Mutating a minibinder against a VOC family protein

The target is a VOC family protein from Micromonospora globbae, and the design is a 64-residue minibinder.

Target sequence: MTVSNGVTWFEIGTERPDEAQRFYGDVFGWRFTEEGGGGATYRTTEAADGGIGGAIRGTDGAASTYAIFYVQVTDVEETCRRVEAAGGAVVVPAKTNPNGLTSAHLRDPAGNRFGVFTPPPAPGA

Starting binder: EIYIKIKKSGDKYRLSVYYKNKKGNLVGGPQVLPDPNDEEDREYLRAWYDAYPDRILEVDLILQ

Backbone model:
């Protein structure tokens, strides 16, 4: 799997995911699929016109909202260490989910939140 | 339980890999974008397609 440190995904965190879905649908024509479970907790879109895809995530925290990009990286834990050494911070530590995907949320030195992830390894690897 | 979705978008593929949490809801994450012109990426796609034949939510896959 070729990894280029490219931006390949986005995520919109909100306490009002139905409202967000209507907004982005109305403004940009994005269509969403609710395969992420939790009564529409995670809703995905390919967006319009061949852009990068992304998701709306229903958040469960007080008034926390975000709109972040994700960078695909080779090693999430190493990326987190490099971010901290460069003056950033880890917001959500690296975690490997049951599907094998590892991700984290970070902040740059100015406080802008972004995500990183590695693809799951191929089955049997 | 693992479920997958493979869709063609332009000249690229989008692989979504979901798992079912204890409540039975599908949980996903960032999509993987294998390049069908790259041999390693084609092997990666084949491995996912072959591993979960009864768990494919959607597939639009044509490999040479």
């Amino acid at each position: 799997m070729t990894v280029s440190n490219g931006v390949t995904w986005f995520e919109i965190g909100t306490e009002r995911p139905d409202e967000a879905q209507r907004f982005y649908g109305d403004v940009f024509g994005w269509r969403f699929t609710e395969e992420g479970g939790g009564g529409a907790t995670y809703r995905t879109t390919e967006a319009a016109d061949g852009g990068i895809g992304g998701a709306i995530r229903g958040t469960d925290g007080a008034a926390s909202t975000y709109a972040i990009f994700y960078v695909q990286v080779t090693d999430v834990e190493e990326t987190c260490r490099r971010v901290e050494a460069a003056g950033g911070a880890v917001v959500v530590p690296a975690k490997t989910n049951p599907n094998g995907l590892t991700s984290a949320h970070l902040r740059d030195p100015a406080g802008n939140r972004f995500g990183v992830f590695t693809p799951p390894p191929a089955p049997g690897a | 339980e693992i479920y997958i979705k493979i869709k063609k978008s332009g000249d690229k593929y989008r692989l979504s890999v979901y798992y079912k949490n204890k409540k039975g809801n599908l949980v996903g994450g960032p999509q993987v974008l294998p390049d069908p012109n790259d041999e390693e990426d084609r092997e990666y796609l084949r491995a996912w397609y072959d591993a979960y034949p009864d768990r494919i939510l959607e597939v639009d896959l044509i490999l040479q």

The target's site includes a hydrophobic patch (Trp9, Tyr70, Leu101, Phe117), acidic Glu35 and Glu46, the Asn99 loop, the N-terminus and a proline-rich tail. All structures and binding effects here are predictions, so experiments might show otherwise.

1. Binder Tyr18, in strand 2, rests against target Glu35. Is Tyr18Leu predicted to help or hurt? It helps, and this variant becomes the reference, the best design so far, on which further mutations build. Leucine only grazes Glu35, while binder Gly28 gains a backbone hydrogen bond to target Asn99. The smaller side chain may let its neighbours settle.

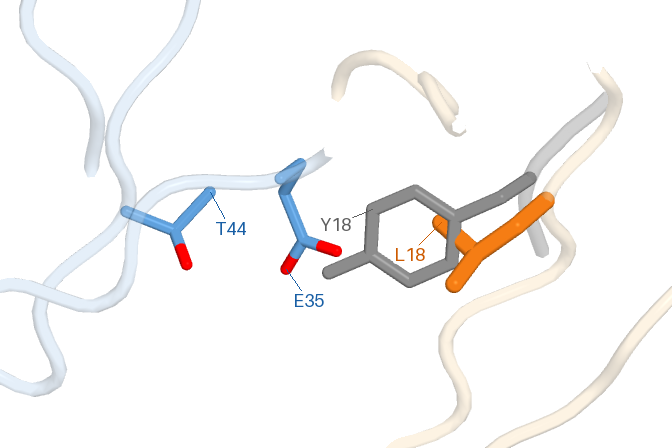
Tyr18Leu near target Glu35 and Thr44, with the old side chain gray, the new one orange and target residues blue. These views use one predicted model apiece and draw its polar contacts as dashes; the text counts only contacts that most of the models share.

2. Binder Leu18 grazes target Glu35, and loop residue Gln31 lies on target Trp9. Is Leu18Tyr/Gln31Pro predicted to bind more tightly than the reference? No, more weakly. Pro31 still meets Trp9, but binder Arg14 loses its salt bridge to target Glu46. Undoing the previous gain may explain this, leaving proline's effect unclear.

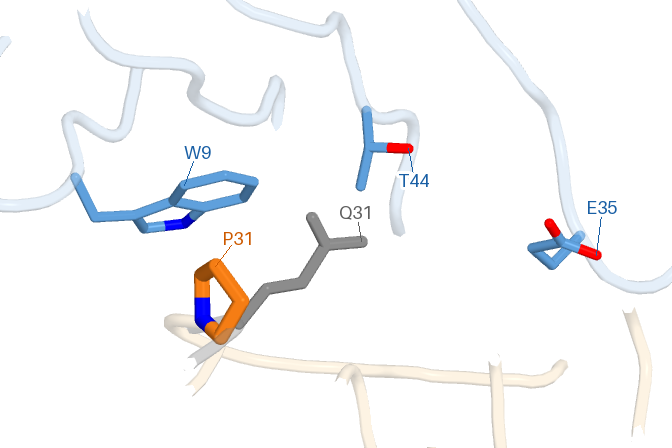
Gln31Pro near target Trp9, Glu35 and Thr44.

3. Binder Asn25, in strand 3, just reaches target Gly36. How does Asn25Tyr alter the modelled interaction? Hardly at all, so the reference stays. Tyrosine hydrogen-bonds to the backbone of target Gly38 and covers Gly39 and Ala40, contacts that apparently bring little net benefit.

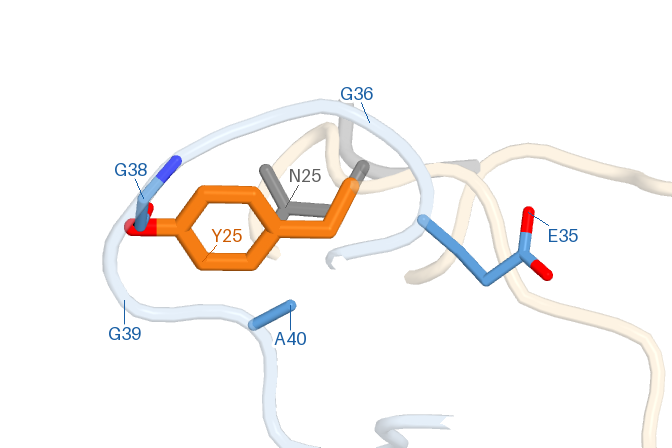
Asn25Tyr near target Gly36, Gly38, Gly39 and Ala40.

4. In the binder's helix, Glu40 hydrogen-bonds to the backbone of target Met1, and Ala47 brushes the target's tail. With Glu40Ser/Ala47Met, does predicted binding go down? Yes, it drops. Met47 meets target Ala122, but Ser40 and binder Asp41 loosen from Met1. Either the lost charge or the added bulk could be responsible.

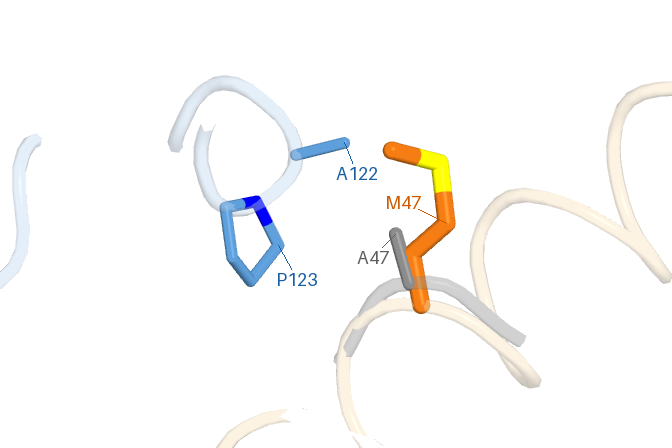
Ala47Met near target Ala122 and Pro123.

5. Binder Arg14, in strand 2, forms a salt bridge with target Glu46. What affinity change is expected for Arg14Trp? A decrease. Tryptophan contacts target Trp9, Ala47 and Gly53, and binder Lys7 takes up Glu46, but these seem not to make up for arginine's charge pairing.

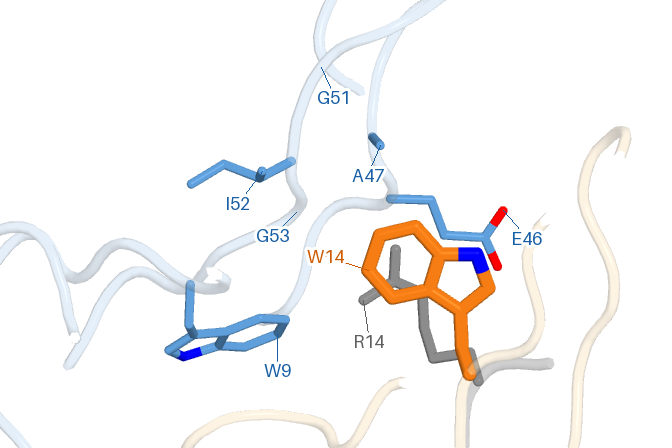
Arg14Trp near target Trp9, Glu46, Ala47 and Gly53.

6. Binder loop residue Pro30 sits on the target's hydrophobic patch, while Pro53 has no steady partner. Would ordering Pro30Ile/Pro53Lys give a better binder? By prediction, yes, and it becomes the reference. Ile30 touches the same residues, and Lys53 stays uninvolved. Branched isoleucine plausibly fills the patch better, though neither mutation is tested alone.

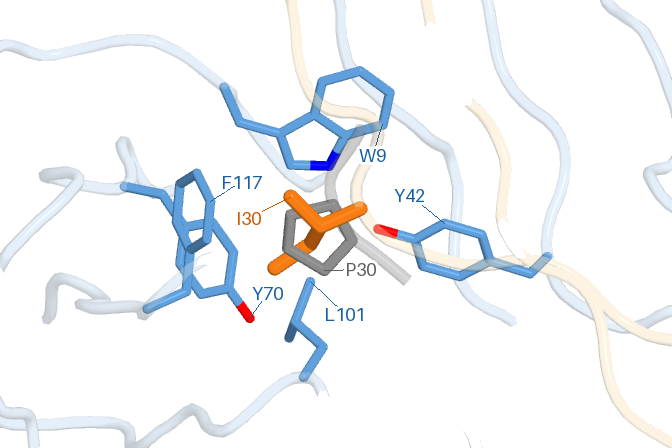
Pro30Ile near target Trp9, Tyr70, Leu101 and Phe117.

7. Binder Val17, in strand 2, lies against target Asn99 and hydrogen-bonds to it through its backbone. Does Val17Ile help or hurt? It hurts predicted binding badly. Ile17 meets target Pro120 instead, the binder shifts, and its Arg14 salt bridge breaks, despite new backbone bonds elsewhere. There may be no room for even one more carbon.

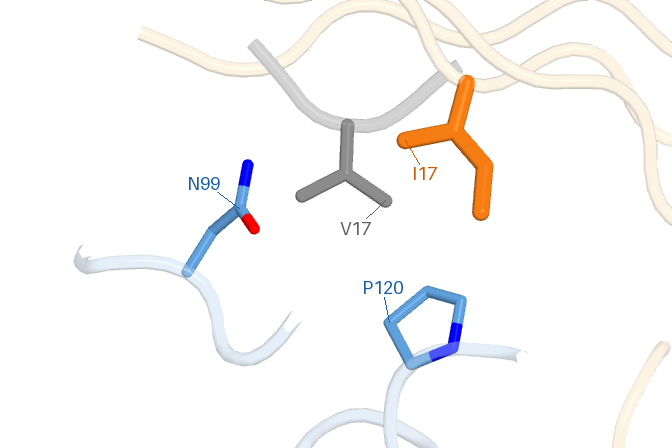
Val17Ile near target Asn99 and Pro120.

8. Binder Glu40 contacts target Met1 and Thr2. Tyr44, one helical turn along, touches target Met1 and Ala122 and hydrogen-bonds to the Pro120 backbone. Does Glu40Gln/Tyr44Ile bind more tightly? No, predicted binding is far weaker. The binder cannot be placed reliably, so its new contacts are unknown. Losing tyrosine's bridge between the target's termini, the negative charge, or both may be the cause.

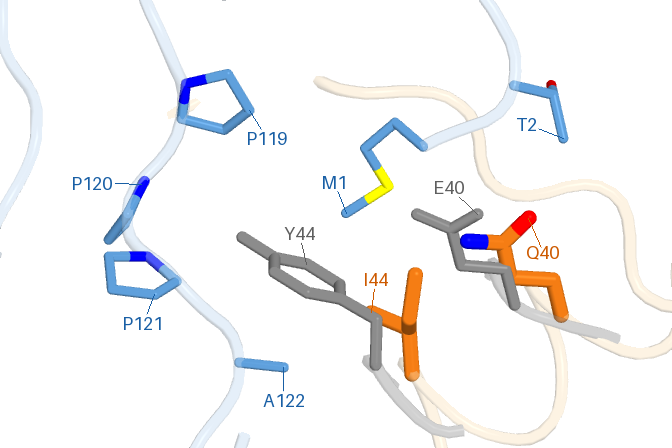
Glu40Gln/Tyr44Ile near target Met1, Thr2, Pro120 and Ala122.

9. Binder Tyr19, in strand 2, covers target Pro98 and Asn99, while helix residue Ala51 touches target Pro123. How does Tyr19Arg/Ala51Gly alter the computed interaction? It weakens it. Arg19 keeps only Pro98, and Gly51 loses hold of the tail. A ring probably suits this target loop better, and glycine may also destabilize the helix.

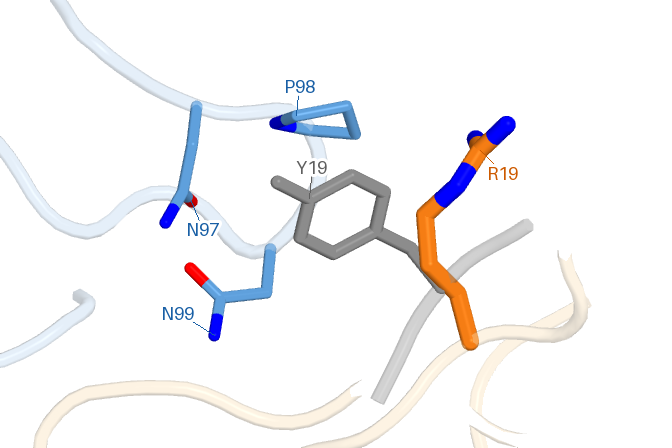
Tyr19Arg near target Asn97, Pro98 and Asn99.

10. In the current reference, neither binder Asn25 nor loop residue Val59 steadily touches the target. With Asn25Tyr/Val59Asn, does predicted binding go down? No, it goes up, making this the reference. Tyr25 lies on target Gly36 and Gly37, binder Val27 meets target Glu35, and Asn59 remains uninvolved. Since Asn25Tyr alone is neutral in variant 3, the gain may depend on Val59Asn or on the intervening mutations.

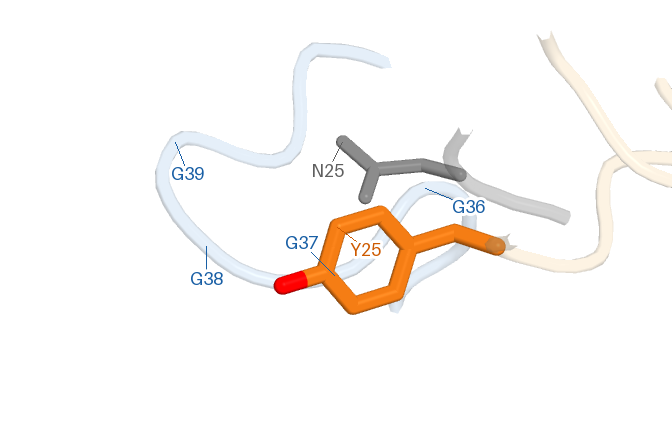
Asn25Tyr near target Gly36 through Gly39.

11. Binder Ser9, in strand 1, brushes target Glu46 and Gly50, while loop residue Leu33 skims target Met1, Thr8, Gly51 and Ile52. What affinity change is expected for Ser9Thr/Leu33Trp? A large decrease. Trp33 reaches target Trp9, but Thr9 has no steady contact and binder Lys7 loses a salt bridge to target Glu46. The bulky indole may wedge the surfaces apart, though threonine could contribute.

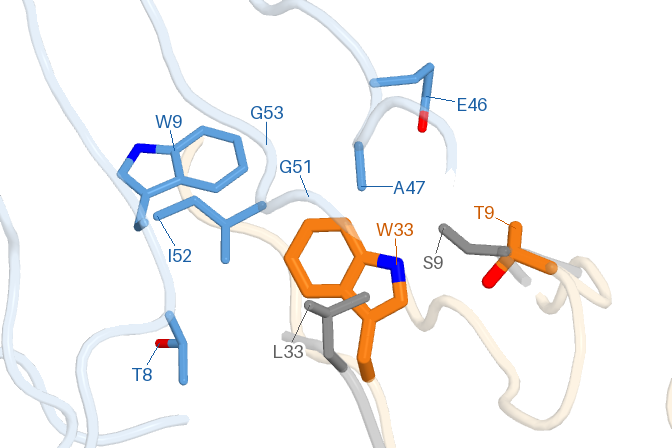
Ser9Thr/Leu33Trp near target Thr8, Trp9 and Glu46.

12. Binder Leu26, in strand 3, shares a backbone-to-backbone hydrogen bond with target Gly36. Would ordering Leu26Met give a better binder? No, the prediction is an equivalent one, and leucine stays. The bond persists, presumably because it does not involve the side chain.

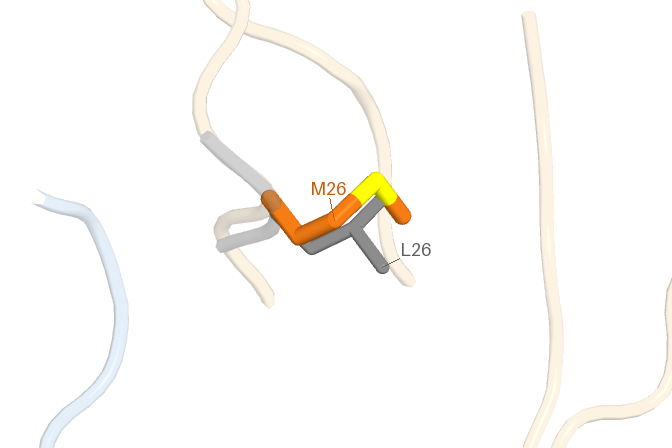
Leu26Met, with no target residue close enough to draw.

13. Binder Glu40 lies against target Met1 and Thr2 and hydrogen-bonds to both. Is Glu40Asp predicted to help or hurt? Neither, so the reference stands. The shorter aspartate scarcely reaches either residue, suggesting that those bonds are dispensable, at least while the negative charge remains.

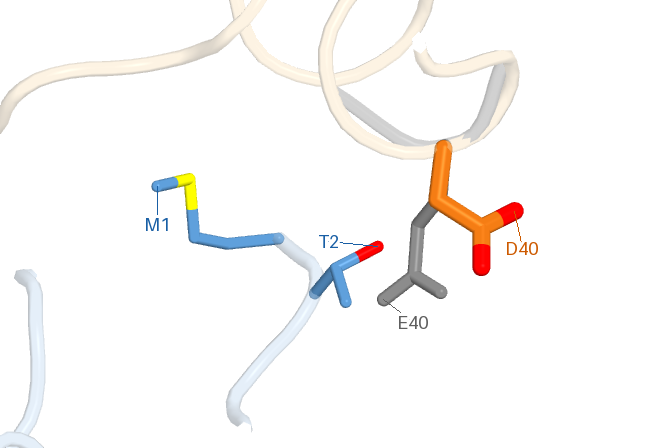
Glu40Asp near target Met1 and Thr2.

14. Binder Val27 ends strand 3 against target Glu35, and the following Gly28 makes backbone hydrogen bonds to target Glu35 and Asn99. Does Val27Tyr/Gly28Tyr bind more tightly? No, modelled binding is weaker. Tyr27 reaches target Tyr42 and Arg57, and Tyr28 leans on Glu35, but the backbone bonds from binder positions 28 and 29 disappear. The rings probably prevent the close approach that small residues allow.

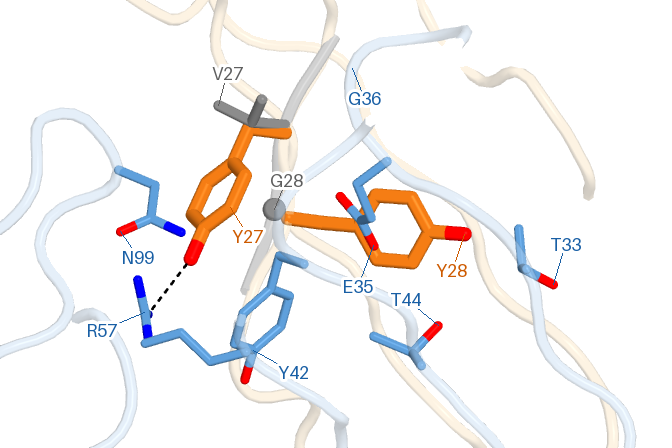
Val27Tyr/Gly28Tyr near target Glu35, Tyr42, Arg57 and Asn99.

15. Binder Leu26 pairs its backbone with target Gly36, and binder Gln31 rests on target Trp9. How does Leu26Ile/Gln31Lys alter the predicted interaction? It diminishes it greatly. Both contacts survive, and Lys31 adds target Thr44 and a salt bridge to Glu35, yet binder Tyr25 leaves Gly36 and binder Val27 leaves Glu35. Lysine may divert the glutamate, or isoleucine's branching may disturb strand 3.

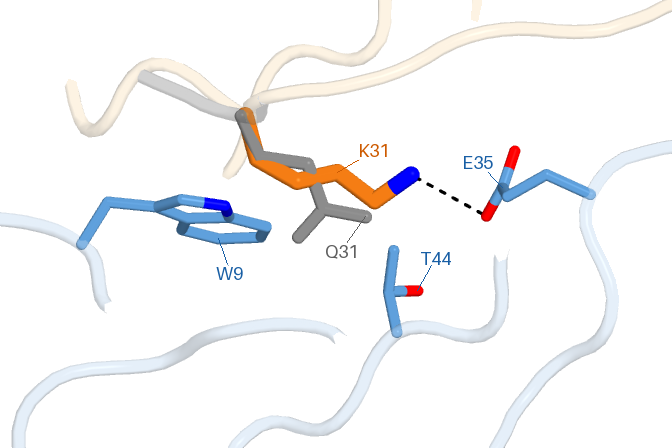
Gln31Lys near target Trp9, Glu35 and Thr44.

16. Binder Asp41, in the helix, touches target Met1 and hydrogen-bonds to the backbone and side chain of target Thr2. With Asp41Met, does predicted binding go down? Yes, sharply. Methionine only grazes Thr2, and binder Arg14 loses its salt bridge. The carboxylate probably anchors the target's N-terminus in a way a nonpolar side chain cannot.

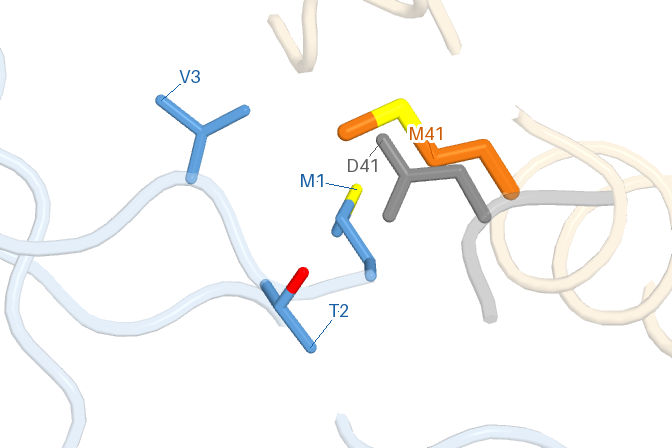
Asp41Met near target Met1, Thr2 and Val3.

The best design overall is variant 10, which carries Tyr18Leu/Asn25Tyr/Pro30Ile/Pro53Lys/Val59Asn and is predicted to bind far better than the start.

Final binder: EIYIKIKKSGDKYRLSVLYKNKKGYLVGGIQVLPDPNDEEDREYLRAWYDAYKDRILENDLILQ

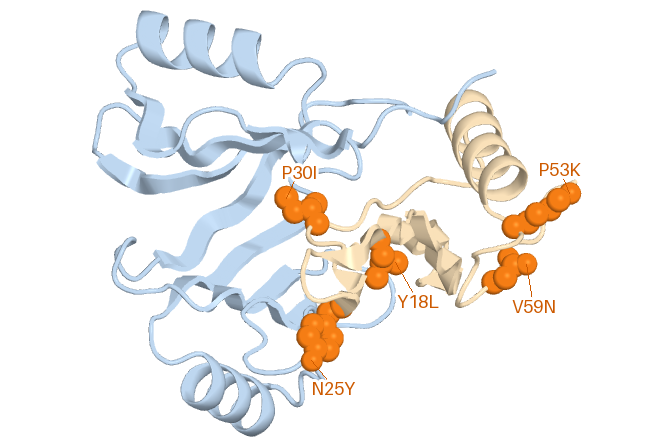
The final complex, with the target pale blue, the binder pale orange and side chains that differ from the start as orange spheres.

The predictions favor a binder that puts a hydrophobic residue such as Ile30 on the target's Trp9 patch, preceded by Gly28 and Gly29, whose backbones can approach closely. In the binder's strands, they favor positive Arg14 facing target Glu46, compact Val17 and aromatic Tyr19 at the target's Asn99 loop, and leucine over tyrosine at 18. Binder Tyr25 fits against the target's glycines, though its own benefit is uncertain. In the binder's helix, they favor Asp41 at the target's N-terminus, probably either acid at 40, and aromatic Tyr44 and Trp48 along the tail, although Trp48 is never varied.

They disfavor enlarging binder Val17 or replacing Arg14 or Asp41 with hydrophobic residues. Less certainly, since the mutations come in pairs, they disfavor large rings at 27, 28 and 33, and proline or lysine at 31. Across these predictions, new contacts often fail to repay the established ones they displace.